# Mutating a minibinder against HisH

The target was HisH from Aeromonadales, the glutaminase subunit of imidazole glycerol phosphate synthase. The binding site lay across a patch of strands, bordered by loops and a short stretch of helix.

Target sequence: MKLCIIDTKSANLNSVVQALKRLDVEPIITSETDILNKADKLILPGVGTASAVMSGINDGFLYDFILNTKKPLLGICLGMQVLGAASAEVPLNSDLEEIKTLNIVSGKVRQLHGDDIILPHMGWNTVSHSDHPLFKGIKQDAYFYFVHSFAMDVGDYTIGTCEYGVKFTAALCRDNFMGVQFHPEKSGSVGAMLLNNFIKL

Starting binder, 70 residues: QEEVDPNEFLDYLAKKAGMTLKELHFIAYANELLEQAENGKKYVVDKERYKDLKEKIAEELKEFLKEKSQ

Co-folded model of the target and the binder:
Amino acid sequence: MKLCIIDTKSANLNSVVQALKRLDVEPIITSETDILNKADKLILPGVGTASAVMSGINDGFLYDFILNTKKPLLGICLGMQVLGAASAEVPLNSDLEEIKTLNIVSGKVRQLHGDDIILPHMGWNTVSHSDHPLFKGIKQDAYFYFVHSFAMDVGDYTIGTCEYGVKFTAALCRDNFMGVQFHPEKSGSVGAMLLNNFIKL
Amino acid sequence: QEEVDPNEFLDYLAKKAGMTLKELHFIAYANELLEQAENGKKYVVDKERYKDLKEKIAEELKEFLKEKSQ
């Protein structure tokens, strides 16, 4: 089984690579579509900012590849967020209210808000989830590790939710596209189980 | 003898030790800032709250491990 991590030039990939190696998967990290076309499964990572991730996607043929792939794809953190329609996480001093993202799901990404919350949402929190295969063997309200200030609205694509000020999409699915807001590579045995479930799809 | 499973310990802290998610998030946040301070950055952290919660977590870990070994 060949797994590729799409290199958007915006992410520190070491934790994801090590998590996959512990599952006996050696990922290929690349932005070259010729190599990505040979993969069985894809991971779209992202940390930092929405604009940085989208810049990495738009800086080549990745945009069209991602939109048209039928391979199972898992977006992690910002990689999930860019699967949405738009993000309110705009560059500093920008006149924009939002940036356009991949529009694979209709969800919009907005800053987390609520009384007495601290941003970023950093730490362990519970996920209420469906019976989607990603969550096979994972108990309801299992703890996953989060670090983010923005989150996608709940919608018909949502397969897992979390509450931090507001309820938001912690996991999503549409056809071959899946995403998680949390970091499964930093979520211990439960995170490893989710990654393994993805690998086995 | 074995490594602590985060899901099991966090569940213990929430359900038996009465720790809130806000307290756990404060510890994660404070740890990040204090690590950056050791690298030459200056940050403001409520060090008394951090110390109190860190000591509570360490104490609860001892109780959790004692119960698990039974």

All structures and binding effects described here were computed, not measured.

At the outset, binder helix 1 laid P6, N7 and L10 against the patch formed by target W124, Y143 and V190, while D5, in the preceding loop, reached target S189. Helix 2 presented H25, A28, Y29 and E32 to the surface around target M122. Each mutant was built on the best design so far, called the baseline, and compared with it.

## 1. D5E+Y29R

The predicted binding of D5E+Y29R was stronger than that of the starting design. Binder Y29 had simply rested against target I118; arginine kept that contact and added hydrogen bonds to the backbone of I118 and P120. At binder position 5, the longer glutamate retained the hydrogen bond to target S189, packed against it and reached its backbone too. Elsewhere, binder P6 met target G188, and binder D11 formed a salt bridge with target K139.

Arginine is well suited to exposed loop carbonyls, but either mutation could have supplied the gain. Both were carried forward.

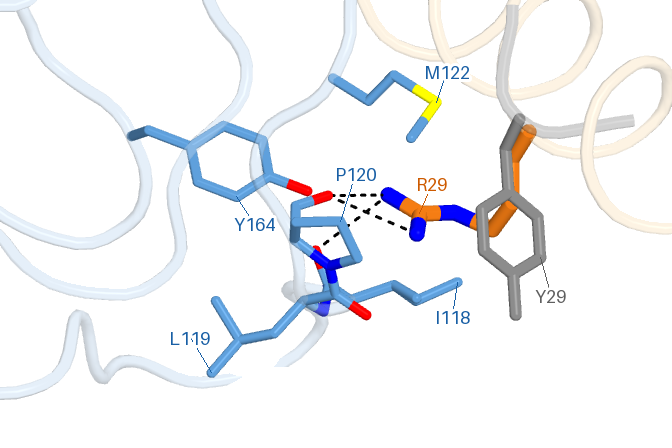
Y29R, with the old side chain in gray, the new one in orange, and target I118, L119, P120, M122 and Y164 in blue. The close-ups each come from a single predicted structure, whose polar contacts are dashed; only those that persist from model to model count as bonds in the text.

## 2. E38K

Relative to the baseline, E38K made the modelled interaction stronger. Neither side chain at this helix 2 position held a lasting contact with the target, so the contacts did not explain the gain, although a charge reversal could act at longer range. K38 joined the baseline.

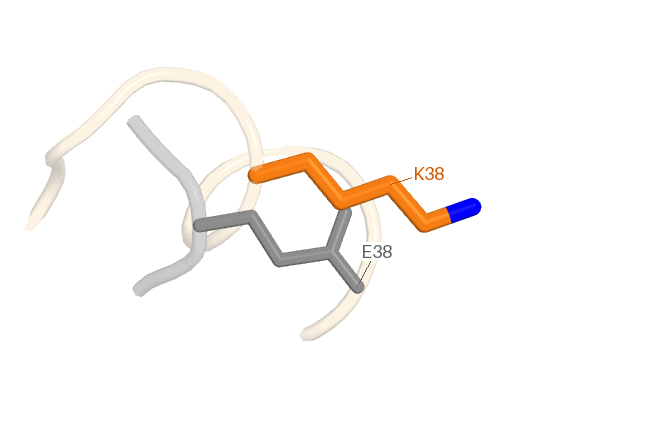
E38K, with no target residue near enough to be drawn.

## 3. L21F

In the model, L21F appeared to leave the binder far worse at binding. On helix 2, L21 had leaned on target N125, and phenylalanine reached target Y164 as well. Contacts shifted along the helix: binder H25 exchanged target G123 for H121, binder A28 left target M122, and binder R29 traded its backbone bond with target I118 for one with L119. Binder E32 gained a hydrogen bond to target Y145. The bulky ring may have pushed helix 2 out of its seat, and the baseline kept leucine.

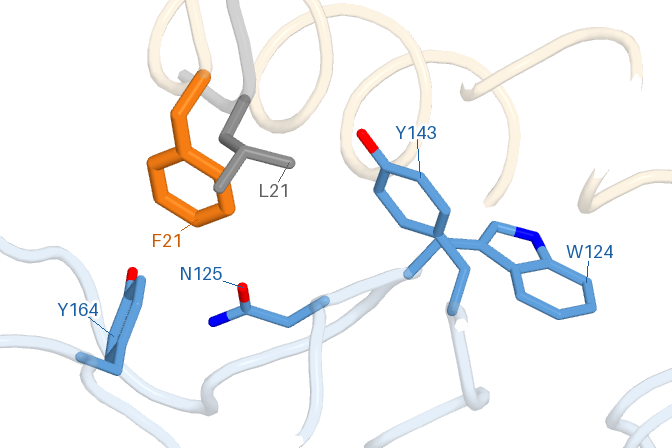
L21F beside target W124, N125, Y143 and Y164.

## 4. L21F+E32A

According to the prediction, L21F+E32A bound far worse than the baseline. Binder A32 still lay against target M122, as the glutamate had, and F21 again reached target N125 and Y164. Binder A28 once more lost M122, while H25 lost both target G123 and its hydrogen bond to the target W124 backbone. Trimming position 32 did not rescue the phenylalanine, and neither mutation was kept.

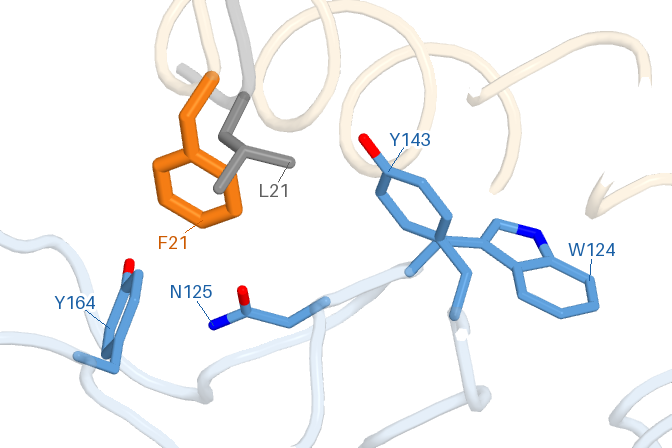
L21F in the double mutant, with target W124, N125, Y143 and Y164.

## 5. E5N+A14F

For E5N+A14F, predicted binding deteriorated sharply. The shorter, neutral N5 only brushed target S189, giving up the glutamate's hydrogen bonds. On helix 1, F14 grazed target Y143 much as alanine had. Binder P6 also parted from target G188, and binder D11 from target K139. The weakened hold on S189 was a plausible cause, though the phenylalanine could have shared the blame. Both were dropped.

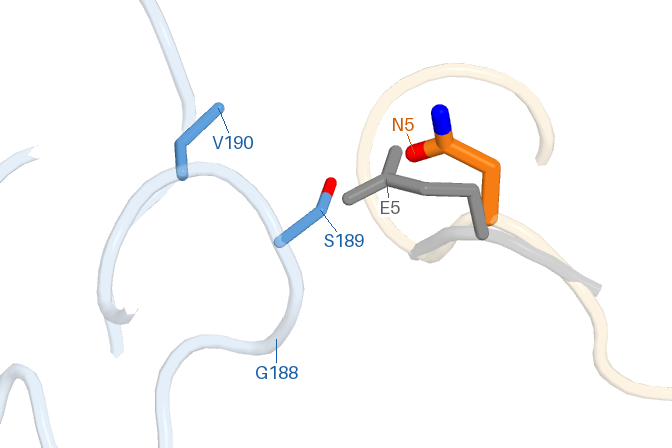
E5N beside target G188, S189 and V190.

## 6. A14I

The computed binding of A14I was stronger than the baseline's. Where alanine had scarcely reached target Y143, isoleucine packed against it, probably extending the hydrophobic cover that binder L10 provided one turn earlier. The salt bridge from binder D11 to target K139 disappeared, suggesting that it was dispensable. I14 was carried forward.

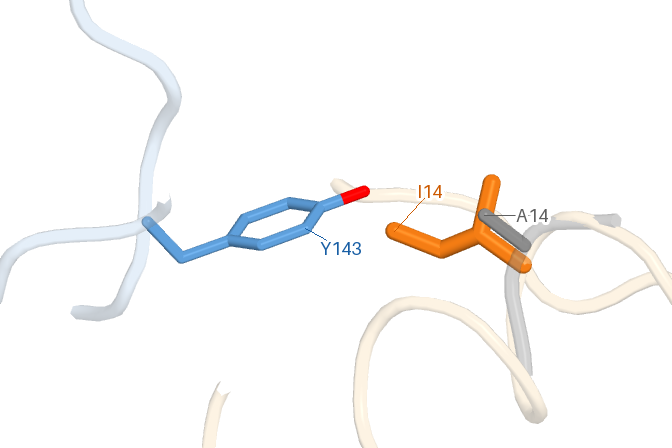
A14I beside target Y143.

## 7. E5K

Compared with the baseline, E5K made the predicted interaction much weaker. Glutamate had been hydrogen-bonded to target S189 and nestled against it; with lysine, the binder could not be placed reliably. A carboxylate can accept a hydrogen bond from serine whereas a charged lysine cannot, which may have mattered here. E5 stayed.

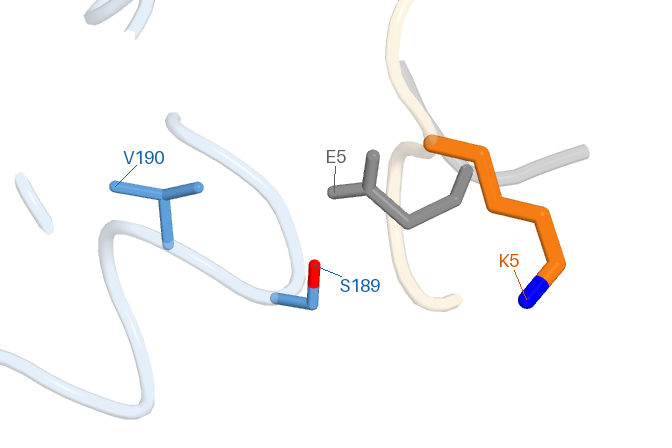
E5K with target S189 and V190.

## 8. A28L

In the model, A28L appeared to make a poorer binder. Alanine had sat against target M122, whereas leucine only skimmed M122, G123, W124 and Y145. Binder H25 lost M122 as well, although binder L21 picked up target Y143. Leucine was probably too long to let helix 2 lie close, and it was not kept.

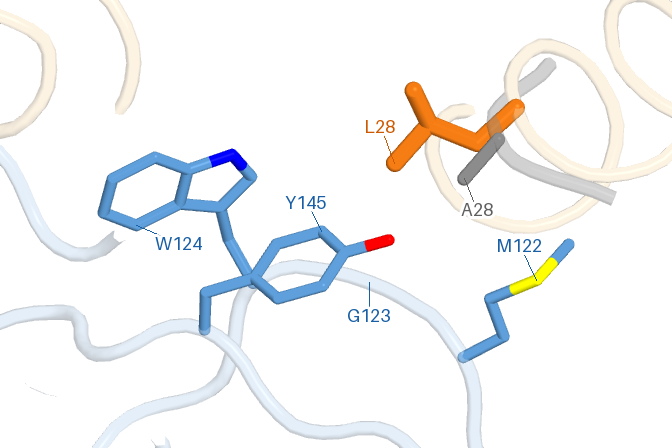
A28L among target M122, G123, W124 and Y145.

## 9. A28S

A28S was predicted to bind about as well as the baseline. Serine rested on target M122 just as alanine had, and its hydroxyl gained no hydrogen bond to the target. Small size seemed to matter more here than polarity. The baseline was unchanged.

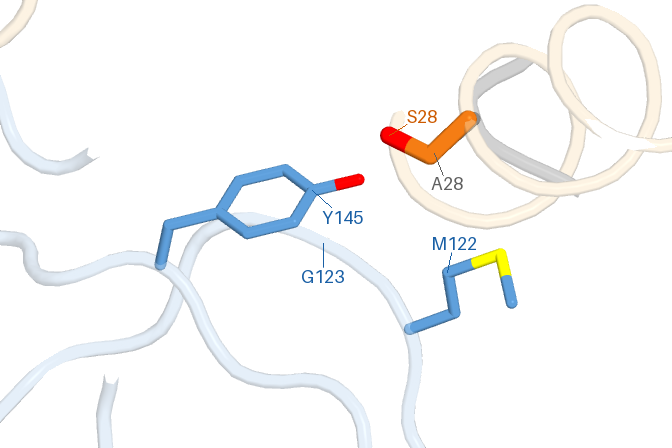
A28S beside target M122, G123 and Y145.

## 10. A28V

For A28V, computed binding remained essentially unchanged. Valine kept the alanine's contact with target M122 and added G123 and Y145, without evident benefit. Taken with serine and leucine, this suggested room for a compact branched side chain but little more. A28 remained.

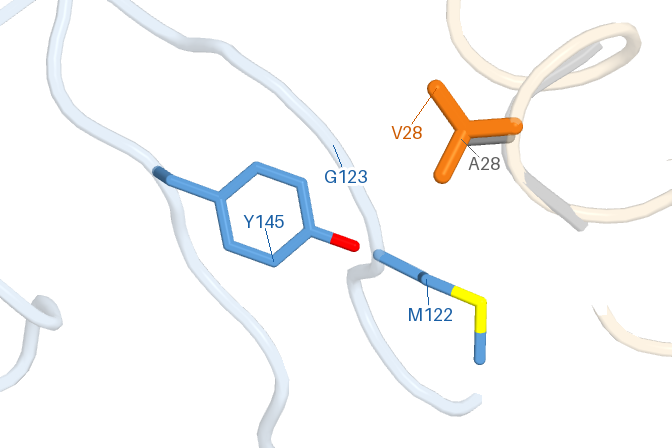
A28V beside target M122, G123 and Y145.

## 11. H25T

The modelled binding of H25T was far weaker than the baseline's. Histidine had fitted against target M122, G123 and Y164 while hydrogen-bonding to the W124 backbone. Threonine made only glancing contact with M122, W124 and Y164, and binder A28 lost M122 too. New contacts from binder L21 to target Y143 and binder R29 to target L119 did not compensate. Threonine was presumably too short to replace the ring, and it was discarded.

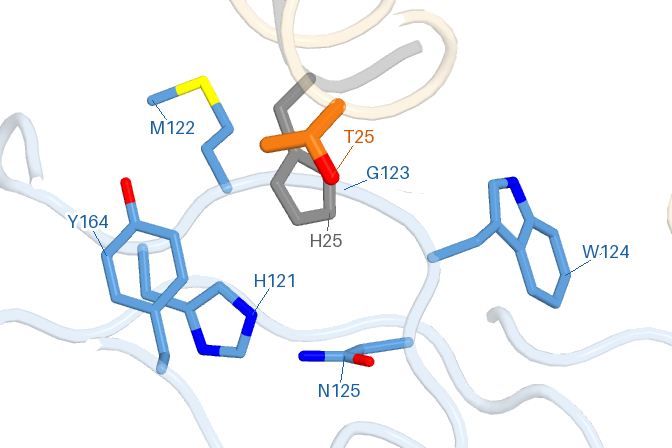
H25T among target M122, G123, W124 and Y164.

## 12. H25Y

Relative to the baseline, H25Y greatly weakened the predicted interaction. Tyrosine retained target G123 and Y164, but exchanged M122 for H121 and hydrogen-bonded to N125 instead of the W124 backbone. Both a smaller and a larger replacement had now lost that backbone bond and the close fit to M122, suggesting that histidine's particular geometry mattered. H25 stayed.

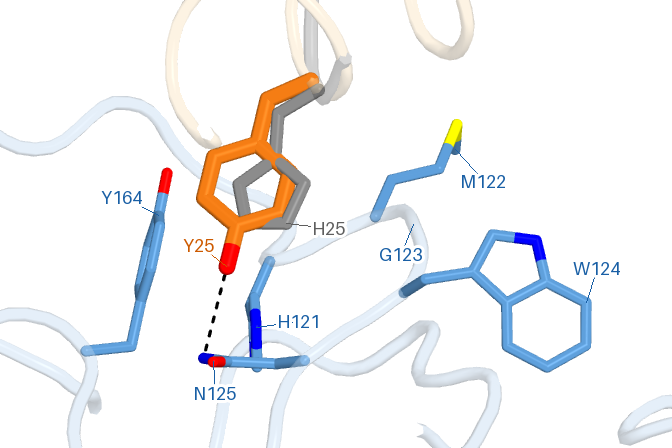
H25Y among target H121, M122, G123, W124, N125 and Y164.

## 13. P6A+Y43V

In the model, P6A+Y43V appeared to leave the binder better at binding. At the start of helix 1, alanine kept the proline's contact with target W124 but gave up G188. Binder position 43, in a loop, had no persistent target contact before or after. The contacts offered no explanation, and neither mutation could be credited alone. Both entered the baseline.

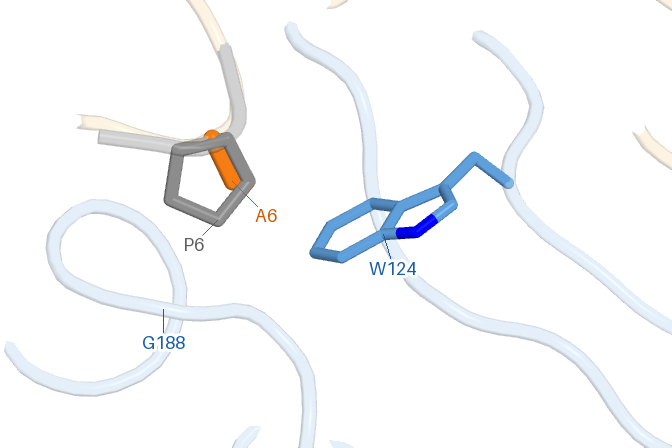
P6A beside target W124 and G188.

## 14. E5D+R49Y

According to the prediction, E5D+R49Y bound much like the baseline. Aspartate preserved the hydrogen bond to target S189 but lost the glutamate's packing, while position 49, on helix 3, engaged the target in neither form. Either acid seemed adequate at position 5, unless the two mutations offset each other. Neither was adopted.

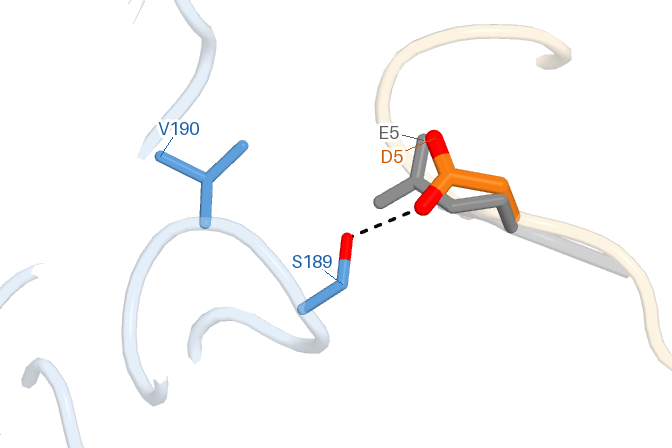
E5D beside target S189 and V190.

## 15. L10V+R29G

For L10V+R29G, expected binding fell steeply, and no dependable bound arrangement emerged. Binder L10 had spanned target W124 and Y143, and binder R29 had held the target loop at I118 and P120. Valine has less reach, while glycine removes the side chain and tends to destabilize helices. Either could have done the damage, and both were dropped.

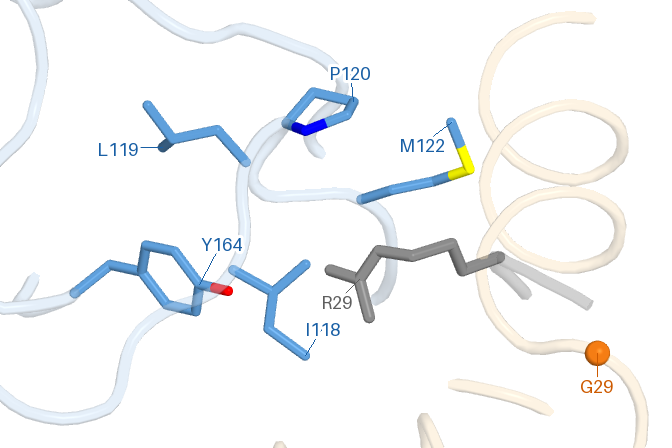
R29G, laid onto the earlier design's pose, with target I118, L119, P120, M122 and Y164.

## 16. N7V+H25V

The predicted binding of N7V+H25V was far weaker than the baseline's, and its placement on the target was uncertain. Binder N7 had hydrogen-bonded to the target Y143 backbone while touching Y143 and V190, and binder H25 had bonded to the target W124 backbone. A valine side chain can make neither bond. The earlier H25 mutants made that position a likely contributor, but the cost of N7V was not isolated. The baseline stood.

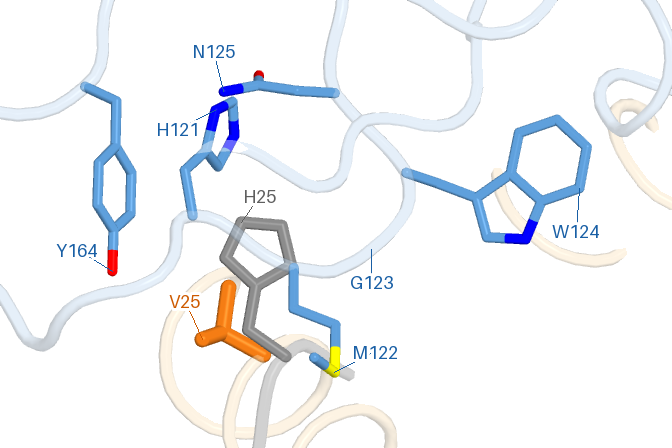
H25V, laid onto the earlier design's pose, with target M122, G123, W124 and Y164.

## 17. L21A

Against the baseline, L21A made the computed interaction much weaker. In this baseline, leucine made only light contact with target W124, N125 and Y143, and alanine maintained none. So small a change in contacts hardly explained so large a drop. Since phenylalanine had also fared badly, leucine's size may have helped to seat helix 2 or support the binder's own fold. L21 was retained.

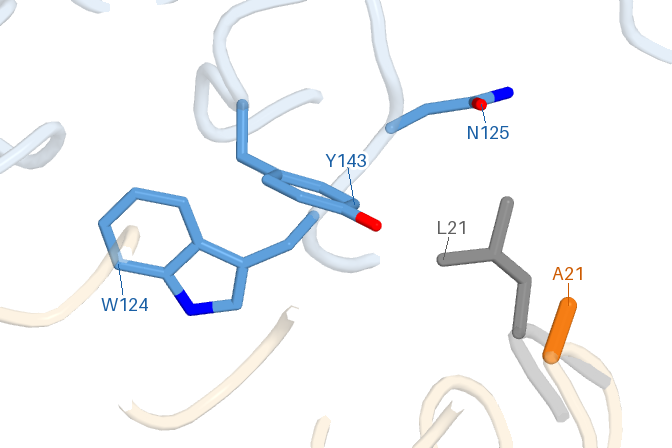
L21A with target W124, N125 and Y143.

## The resulting design

The best design was mutant 13, which carried D5E+P6A+A14I+Y29R+E38K+Y43V. It was predicted to bind far better than the start, with a confidently modelled interface.

Final sequence: QEEVEANEFLDYLIKKAGMTLKELHFIARANELLEQAKNGKKVVVDKERYKDLKEKIAEELKEFLKEKSQ

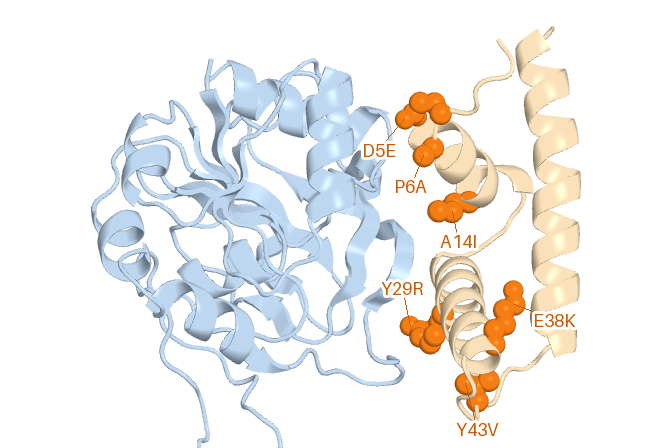
The final complex, with the target in pale blue, the binder in pale orange, and side chains that differ from the start as orange spheres.

## What this target wants from a binder

The predictions favored hydrophobic packing on target M122, W124 and Y143, combined with hydrogen bonds to exposed target backbone. On binder helix 1, that meant L10 and I14 covering the aromatic patch, with A6 beside W124 and N7 bonded to the Y143 backbone; of these, only I14 was tested alone. Just before that helix, they favored an acid at position 5, facing target S189.

On helix 2, they favored histidine at 25, leucine at 21 and a compact residue at 28, where alanine, serine and valine fared alike. Binder R29 offered hydrogen-bond donors to the target loop at I118 and P120, though its contribution was never separated. Away from the interface, K38 helped for reasons that remained unclear, and V43 was kept only as part of a pair.

The predictions argued against lysine at 5, leucine at 28, phenylalanine or alanine at 21, every tested replacement of H25, and shortening L10 and R29 together. Touching more of the target was not enough in itself: added bulk fared badly where it disturbed the fit of helix 2 against target M122.